# Swapping side chains on a minibinder for a Paenibacillus lipoprotein

The target is the small peptidoglycan-associated lipoprotein from Paenibacillus.

Target sequence: MRKLLLLALLVTLITGCSSNDREKAIDYLVKNQTNDVTVIVFGDKPSERSYIIDLQKNLQYINENLRTDNPIANVSYIDVSEKQQYNLEEIFKIQTYPHIIVFEKNQIVLEAQTPDEIVRFYEKEK

Starting binder: MTPLELLRKFAKENTGSEEKEISKEYELTDSDGEKYTALVTLKKEPDGDKILYTATFRDLDSPMTISIPFVKPKPQ

Every structure here, and every call on whether binding rises, falls or holds, is computed rather than measured.

## 1. K50->Y

Our model suggests that K50->Y greatly hinders recognition of the target. The lysine, on the binder's third strand, only grazes target Q85, yet with a bulky aromatic ring there the mutant has no reliable docked structure. So faint a contact does not explain the loss.

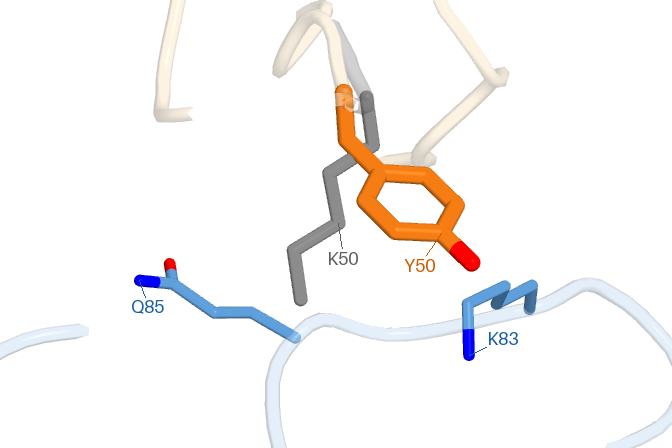
K50->Y near target K83 and Q85, with the old side chain gray, the new one orange and target residues blue. These views use one predicted model apiece and draw its polar contacts as dashes; the description keeps to bonds found in a majority of the models.

## 2. E5->L

One would expect the E5->L mutant to bind more weakly than the incumbent, still the starting design. E5, on the binder's first helix, forms a salt bridge with target R49. Leucine hardly reaches that arginine and offers no charge to complement it.

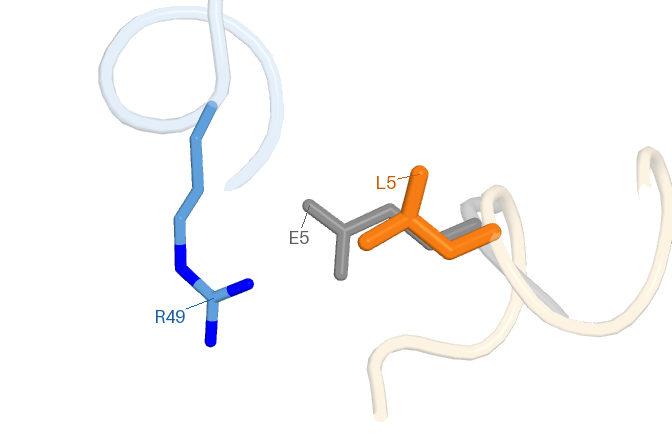
E5->L beside target R49.

## 3. V71->E

Looking at V71->E, the predicted binding verdict is strongly unfavorable. V71, on the binder's fourth strand, rests against target loop residues Q84 and Q85. Glutamate lies against K83 and Q84 and hydrogen-bonds to the Q85 backbone, but that may not repay the cost of partly burying a charge.

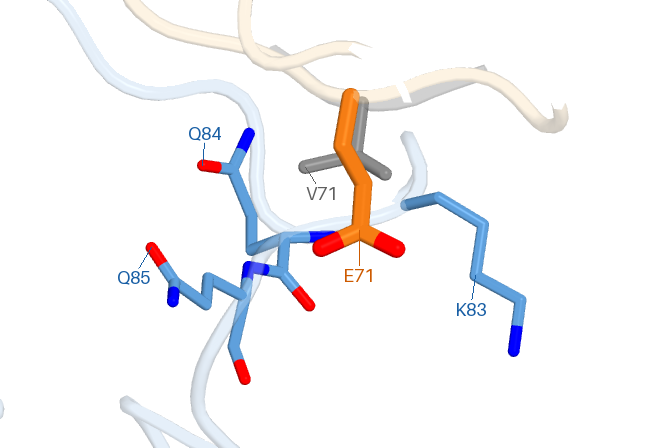
V71->E with target K83, Q84 and Q85.

## 4. V71->T

Our model suggests that V71->T hinders recognition. Threonine keeps valine's branched shape and its packing against target Q84 and Q85, and adds a backbone hydrogen bond with K83. Since both polar replacements lose, this position seems to prefer a nonpolar side chain.

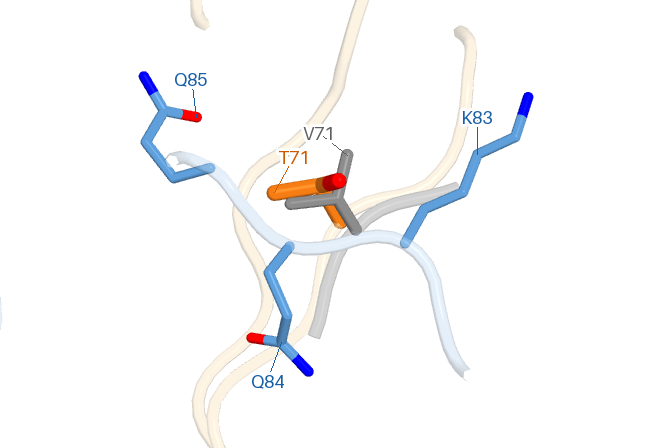
V71->T with target K83, Q84 and Q85.

## 5. L4->F

One would expect the L4->F mutant to bind less tightly than the incumbent. From the binder's first helix, L4 nestles against target I52 and Y77. Phenylalanine touches the same residues, so its larger, stiffer ring may simply fit this hydrophobic patch less well.

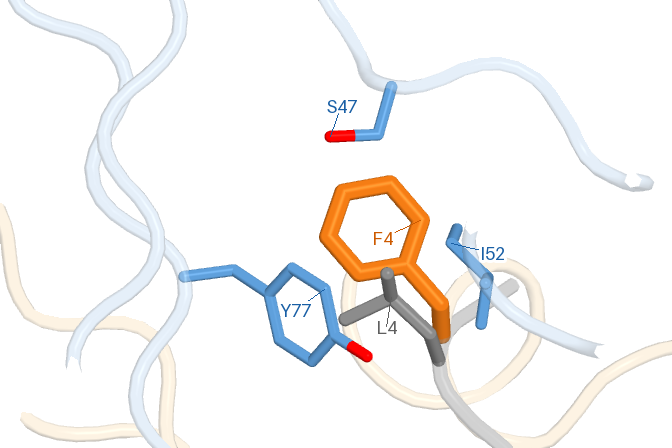
L4->F among target S47, I52 and Y77.

## 6. D47->L + T65->A + P69->I

Looking at D47->L + T65->A + P69->I, the computed verdict is unfavorable. Binder position 47 trades a hydrogen bond to target Q85 for packing against it, while A65 keeps the backbone bonds to target A73 and V75. I69 retains proline's contact with target Y28, loses I78 and gains a backbone bond to Q84. Binder L52 also shifts from Q85 to Y28. This mutant alone cannot tell us which swap is costly.

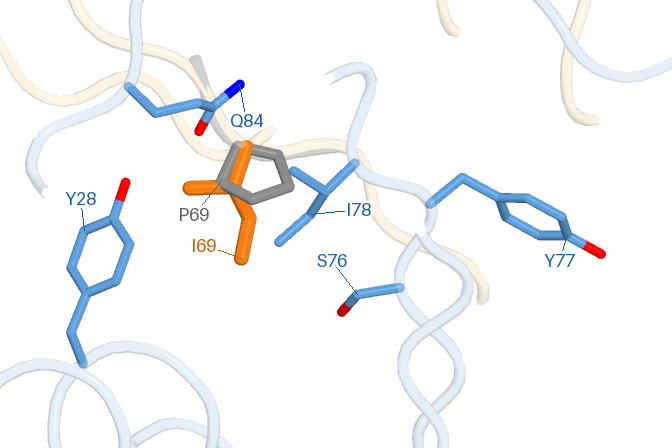
P69->I with target Y28, I78, Q84 and their neighbors.

## 7. E5->D

Our model suggests that E5->D leaves recognition about the same, so the incumbent stays. The shorter aspartate makes no lasting contact with the target, meaning the salt bridge to R49 looks dispensable. Given leucine's loss here, a negative charge nearby, or just a polar surface, may be enough.

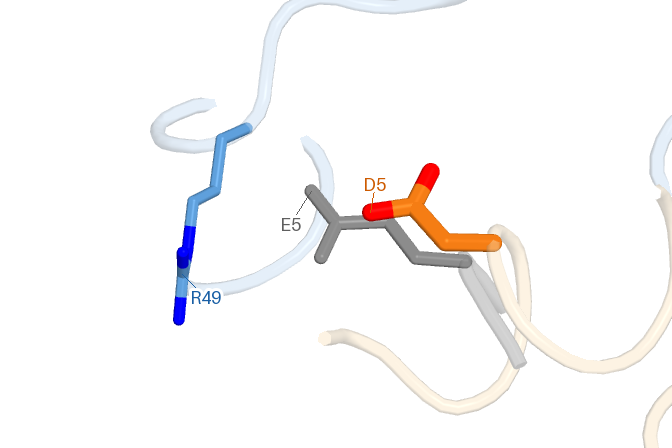
E5->D beside target R49.

## 8. M64->L + I68->G + V71->D

One would expect M64->L + I68->G + V71->D to bind far more weakly than the incumbent. No convincing complex emerges. On the binder's fourth strand, M64 had leaned on target L59, A73 and V75, I68 had brushed Y77, and V71 had met Q84 and Q85. Glycine could loosen the strand, and aspartate repeats the charge that fared badly at 71, but neither is tested alone.

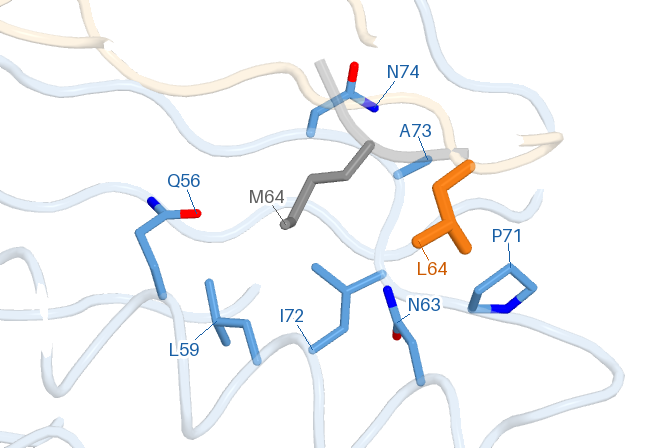
M64->L laid onto the earlier design's pose, near target L59, I72 and A73.

## 9. L4->F + P63->A + F70->G

Looking at L4->F + P63->A + F70->G, the predicted verdict is heavily unfavorable. F4 reaches target L55 as well as I52 and Y77. A63 gives up proline's contact with target P71, and position 70 stays at the fringe of the interface. L4->F alone costs less, so the other swaps probably add damage, perhaps through glycine destabilizing the strand.

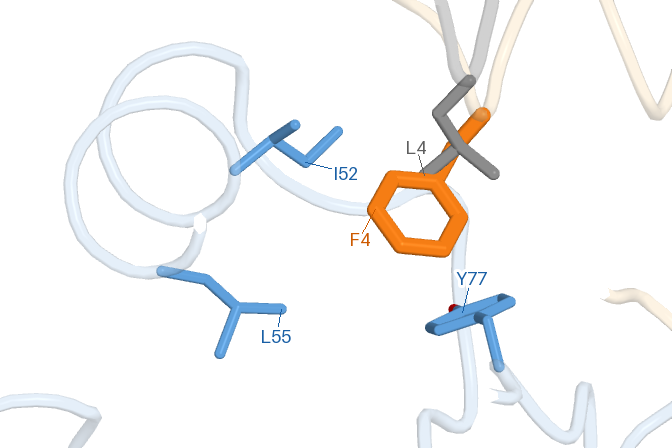
L4->F among target I52, L55 and Y77.

## 10. F70->L

Our model suggests that F70->L impairs recognition. Phenylalanine only skims target Y28 and Q84, and leucine only skims E82, while binder K50 picks up a hydrogen bond to Q85. These contacts offer little explanation; the ring may help support the binder's own fold.

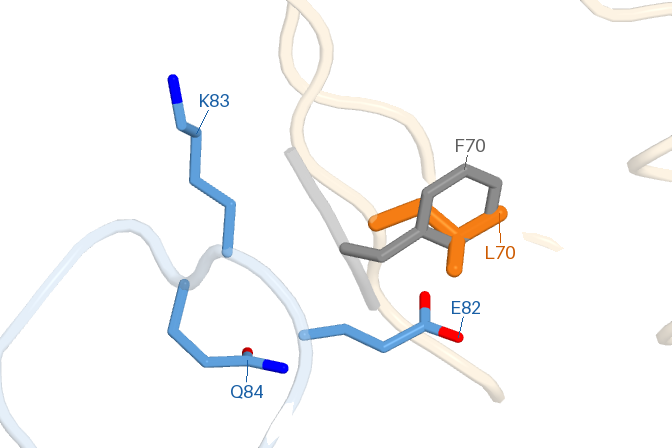
F70->L near target E82, K83 and Q84.

## 11. D47->L

One would expect the D47->L mutant to bind more tightly, and it becomes the incumbent. On the binder's second strand, leucine packs against target Q85 where aspartate had hydrogen-bonded, possibly sparing the cost of stripping water from a charge. Binder P69 gains a backbone bond to Q84, L52 leaves Q85, and K50 now sits near the like-charged target K83. The result also points to the other swaps as the trouble in mutant 6.

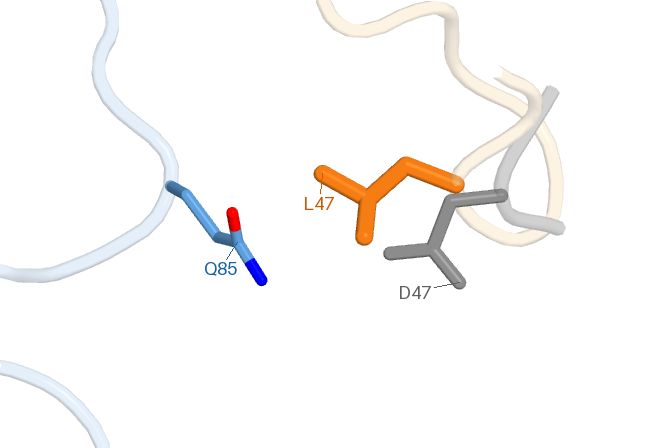
D47->L beside target Q85.

## 12. S67->N

Looking at S67->N, the computed verdict is neutral, and the swap is not kept. Binder position 67 pairs through its backbone with target V75 and Y77 and rests on S76. Asparagine preserves this and adds hydrogen bonds to S76 and the V75 backbone, which may merely replace bonds to water.

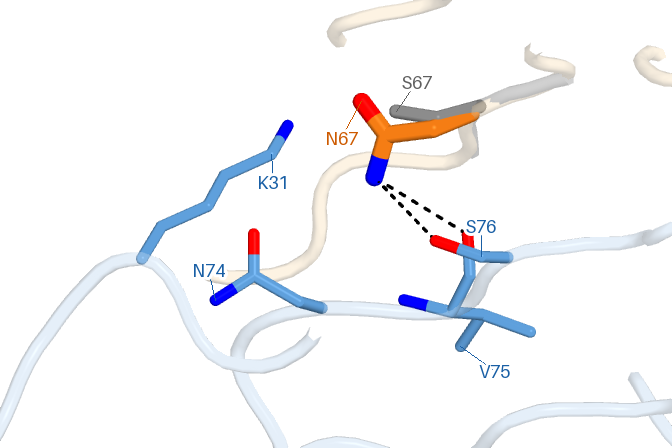
S67->N with target K31, N74, V75 and S76.

## 13. M64->W + I66->N + P69->L

Our model suggests that M64->W + I66->N + P69->L severely hinders recognition, leaving no trustworthy bound arrangement. In the incumbent, M64 fits against target L59, I72, A73 and V75, I66 against Y77, and P69 against I78. Added bulk, lost hydrophobicity and a freer backbone are all plausible culprits.

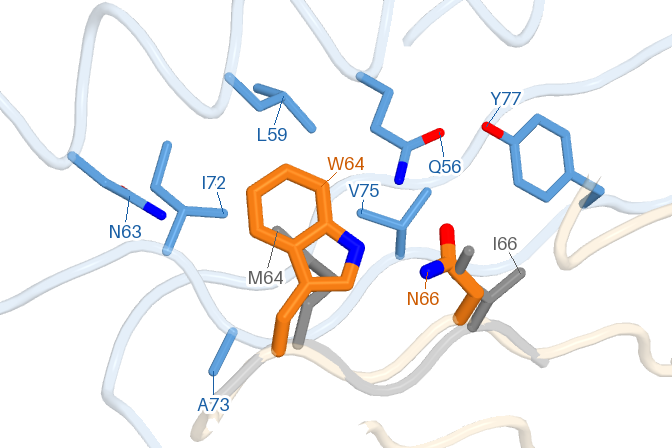
M64->W and I66->N near target L59, I72, A73, V75 and Y77.

## 14. P69->E

One would expect the P69->E mutant to bind much more weakly than the incumbent. Glutamate gains a salt bridge with target K31 and both packs against and hydrogen-bonds to Y28. However, proline's packing on I78 and backbone bond to Q84 disappear. The rigid ring may hold this stretch of binder in place.

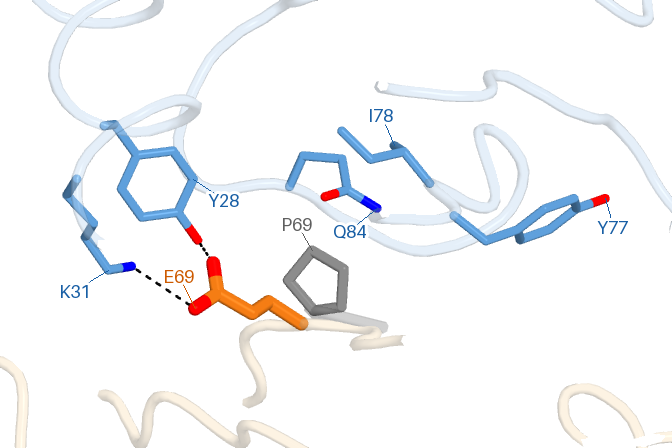
P69->E with target Y28, K31, I78 and Q84.

## 15. L52->A + S67->D + F70->D

Looking at L52->A + S67->D + F70->D, the predicted verdict is sharply unfavorable, with no dependable docking. Binder L52 had touched target Y28, S67 had paired with V75 and Y77, and F70 had grazed the E82 to Q84 loop. Aspartate is a poor strand former, so adding it twice may undermine the pairing, though the swaps cannot be separated.

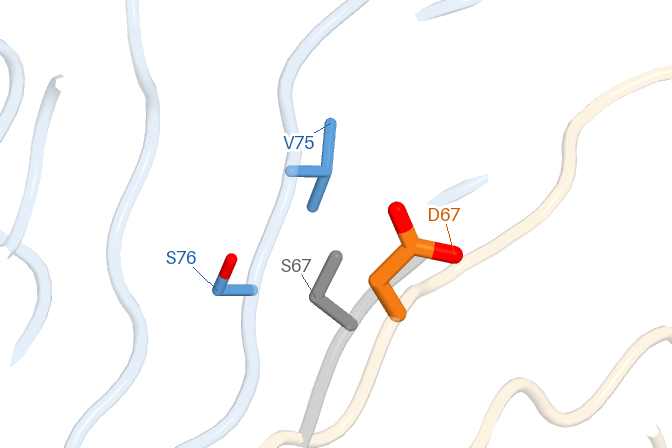
S67->D beside target V75 and S76.

## 16. L4->R + L52->M + P63->V

Our model suggests that L4->R + L52->M + P63->V badly hinders recognition. The binder finds no settled position. L4 had contacted target I52 and Y77, L52 had contacted Y28, and P63 had contacted P71. Putting arginine on a hydrophobic patch is a natural suspect, but an unproven one.

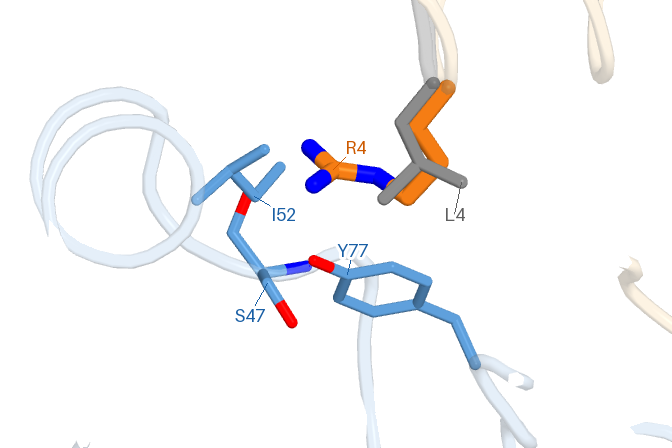
L4->R laid onto the earlier design's pose, near target S47, I52 and Y77.

## 17. K50->E + P63->S + S67->R

One would expect K50->E + P63->S + S67->R to bind more tightly than the incumbent, and all three swaps carry forward. E50 turns a like-charge encounter with target K83 into a salt bridge. R67 keeps the backbone pairing and the contact with S76, while S63 leaves target P71 and just brushes A73. Binder M64 loses L59 and V75, and V71 loses Q85. The charge reversal is an appealing explanation, but no mutant isolates it.

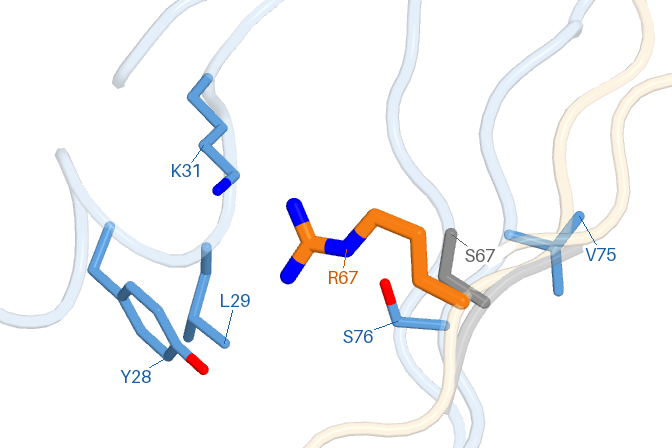
S67->R with target Y28, K31, V75 and S76.

## 18. M1->A

Looking at M1->A, the computed verdict is neutral, so methionine stays. Either residue at the binder's N-terminus makes only glancing contact with target R49, leaving little to gain or lose.

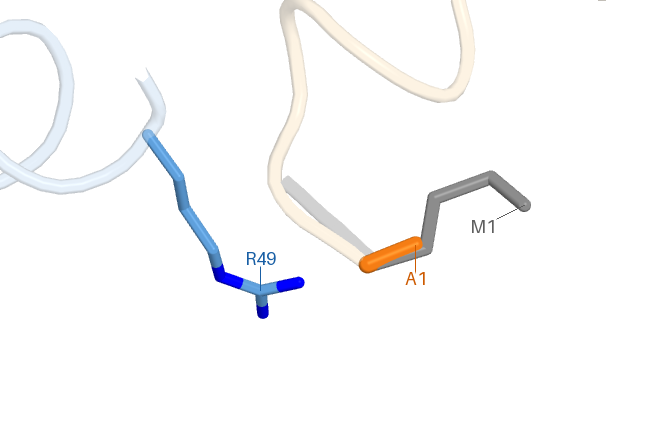
M1->A near target R49.

## 19. M1->N + L52->A + M64->L

Our model suggests that M1->N + L52->A + M64->L has little effect on recognition, and the incumbent stands. N1 still grazes target R49, A52 keeps only a faint touch on Q85, and L64 meets A73 as methionine did. Binder V71 regains Q85. That L52->A and M64->L are tolerated here hints that their partners drove the losses in mutants 15 and 8, although the background has changed.

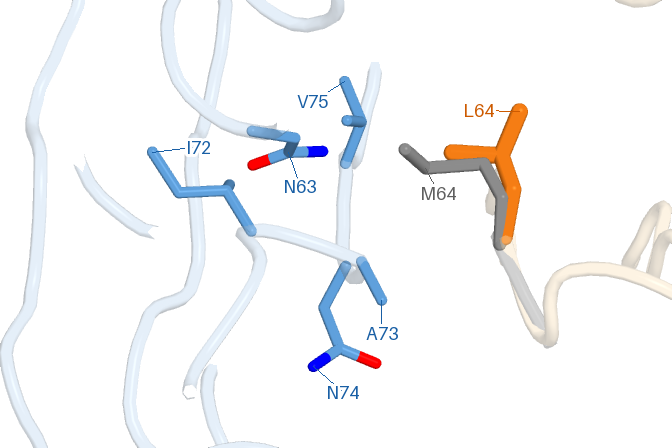
M64->L near target I72, A73 and V75.

## What this target wants

The best design is mutant 17, carrying D47->L + K50->E + P63->S + S67->R. It has a confidently modelled interface and is predicted to bind far better than the start.

Final binder: MTPLELLRKFAKENTGSEEKEISKEYELTDSDGEKYTALVTLKKEPLGDEILYTATFRDLDSSMTIRIPFVKPKPQ

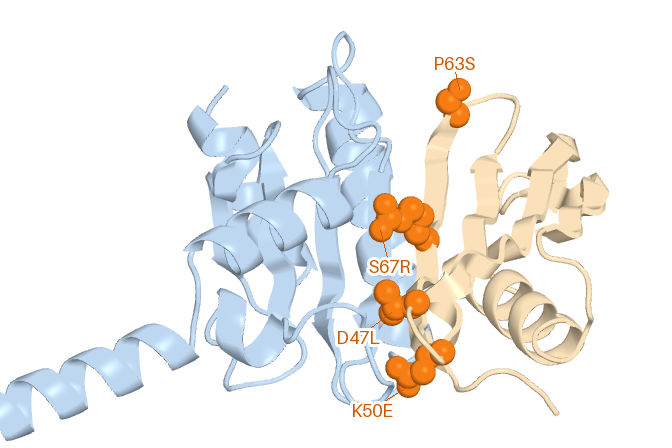
The final complex, with the target pale blue, the binder pale orange and side chains that differ from the start as orange spheres.

The predictions favor a binder strand whose positions 65 and 67 pair, backbone to backbone, with target A73, V75 and Y77. Position 67 accepts serine, asparagine or arginine. Around that pairing, the best design sets hydrophobic side chains: methionine at 64 against target A73, and I66 and L4 against Y77, with L4 also meeting I52.

Along the target's E82 to Q85 loop, the models prefer leucine at binder 47, proline at 69, phenylalanine at 70 and valine at 71. Complementary charges appear to suit the edges, with binder E50 facing target K83, K72 facing E82 and an acid at 5 near R49.

They disfavor aromatic bulk at binder 4 or 50, leucine at 5, polar side chains at 71 and glutamate at 69, even when the swap brings new hydrogen bonds or a salt bridge.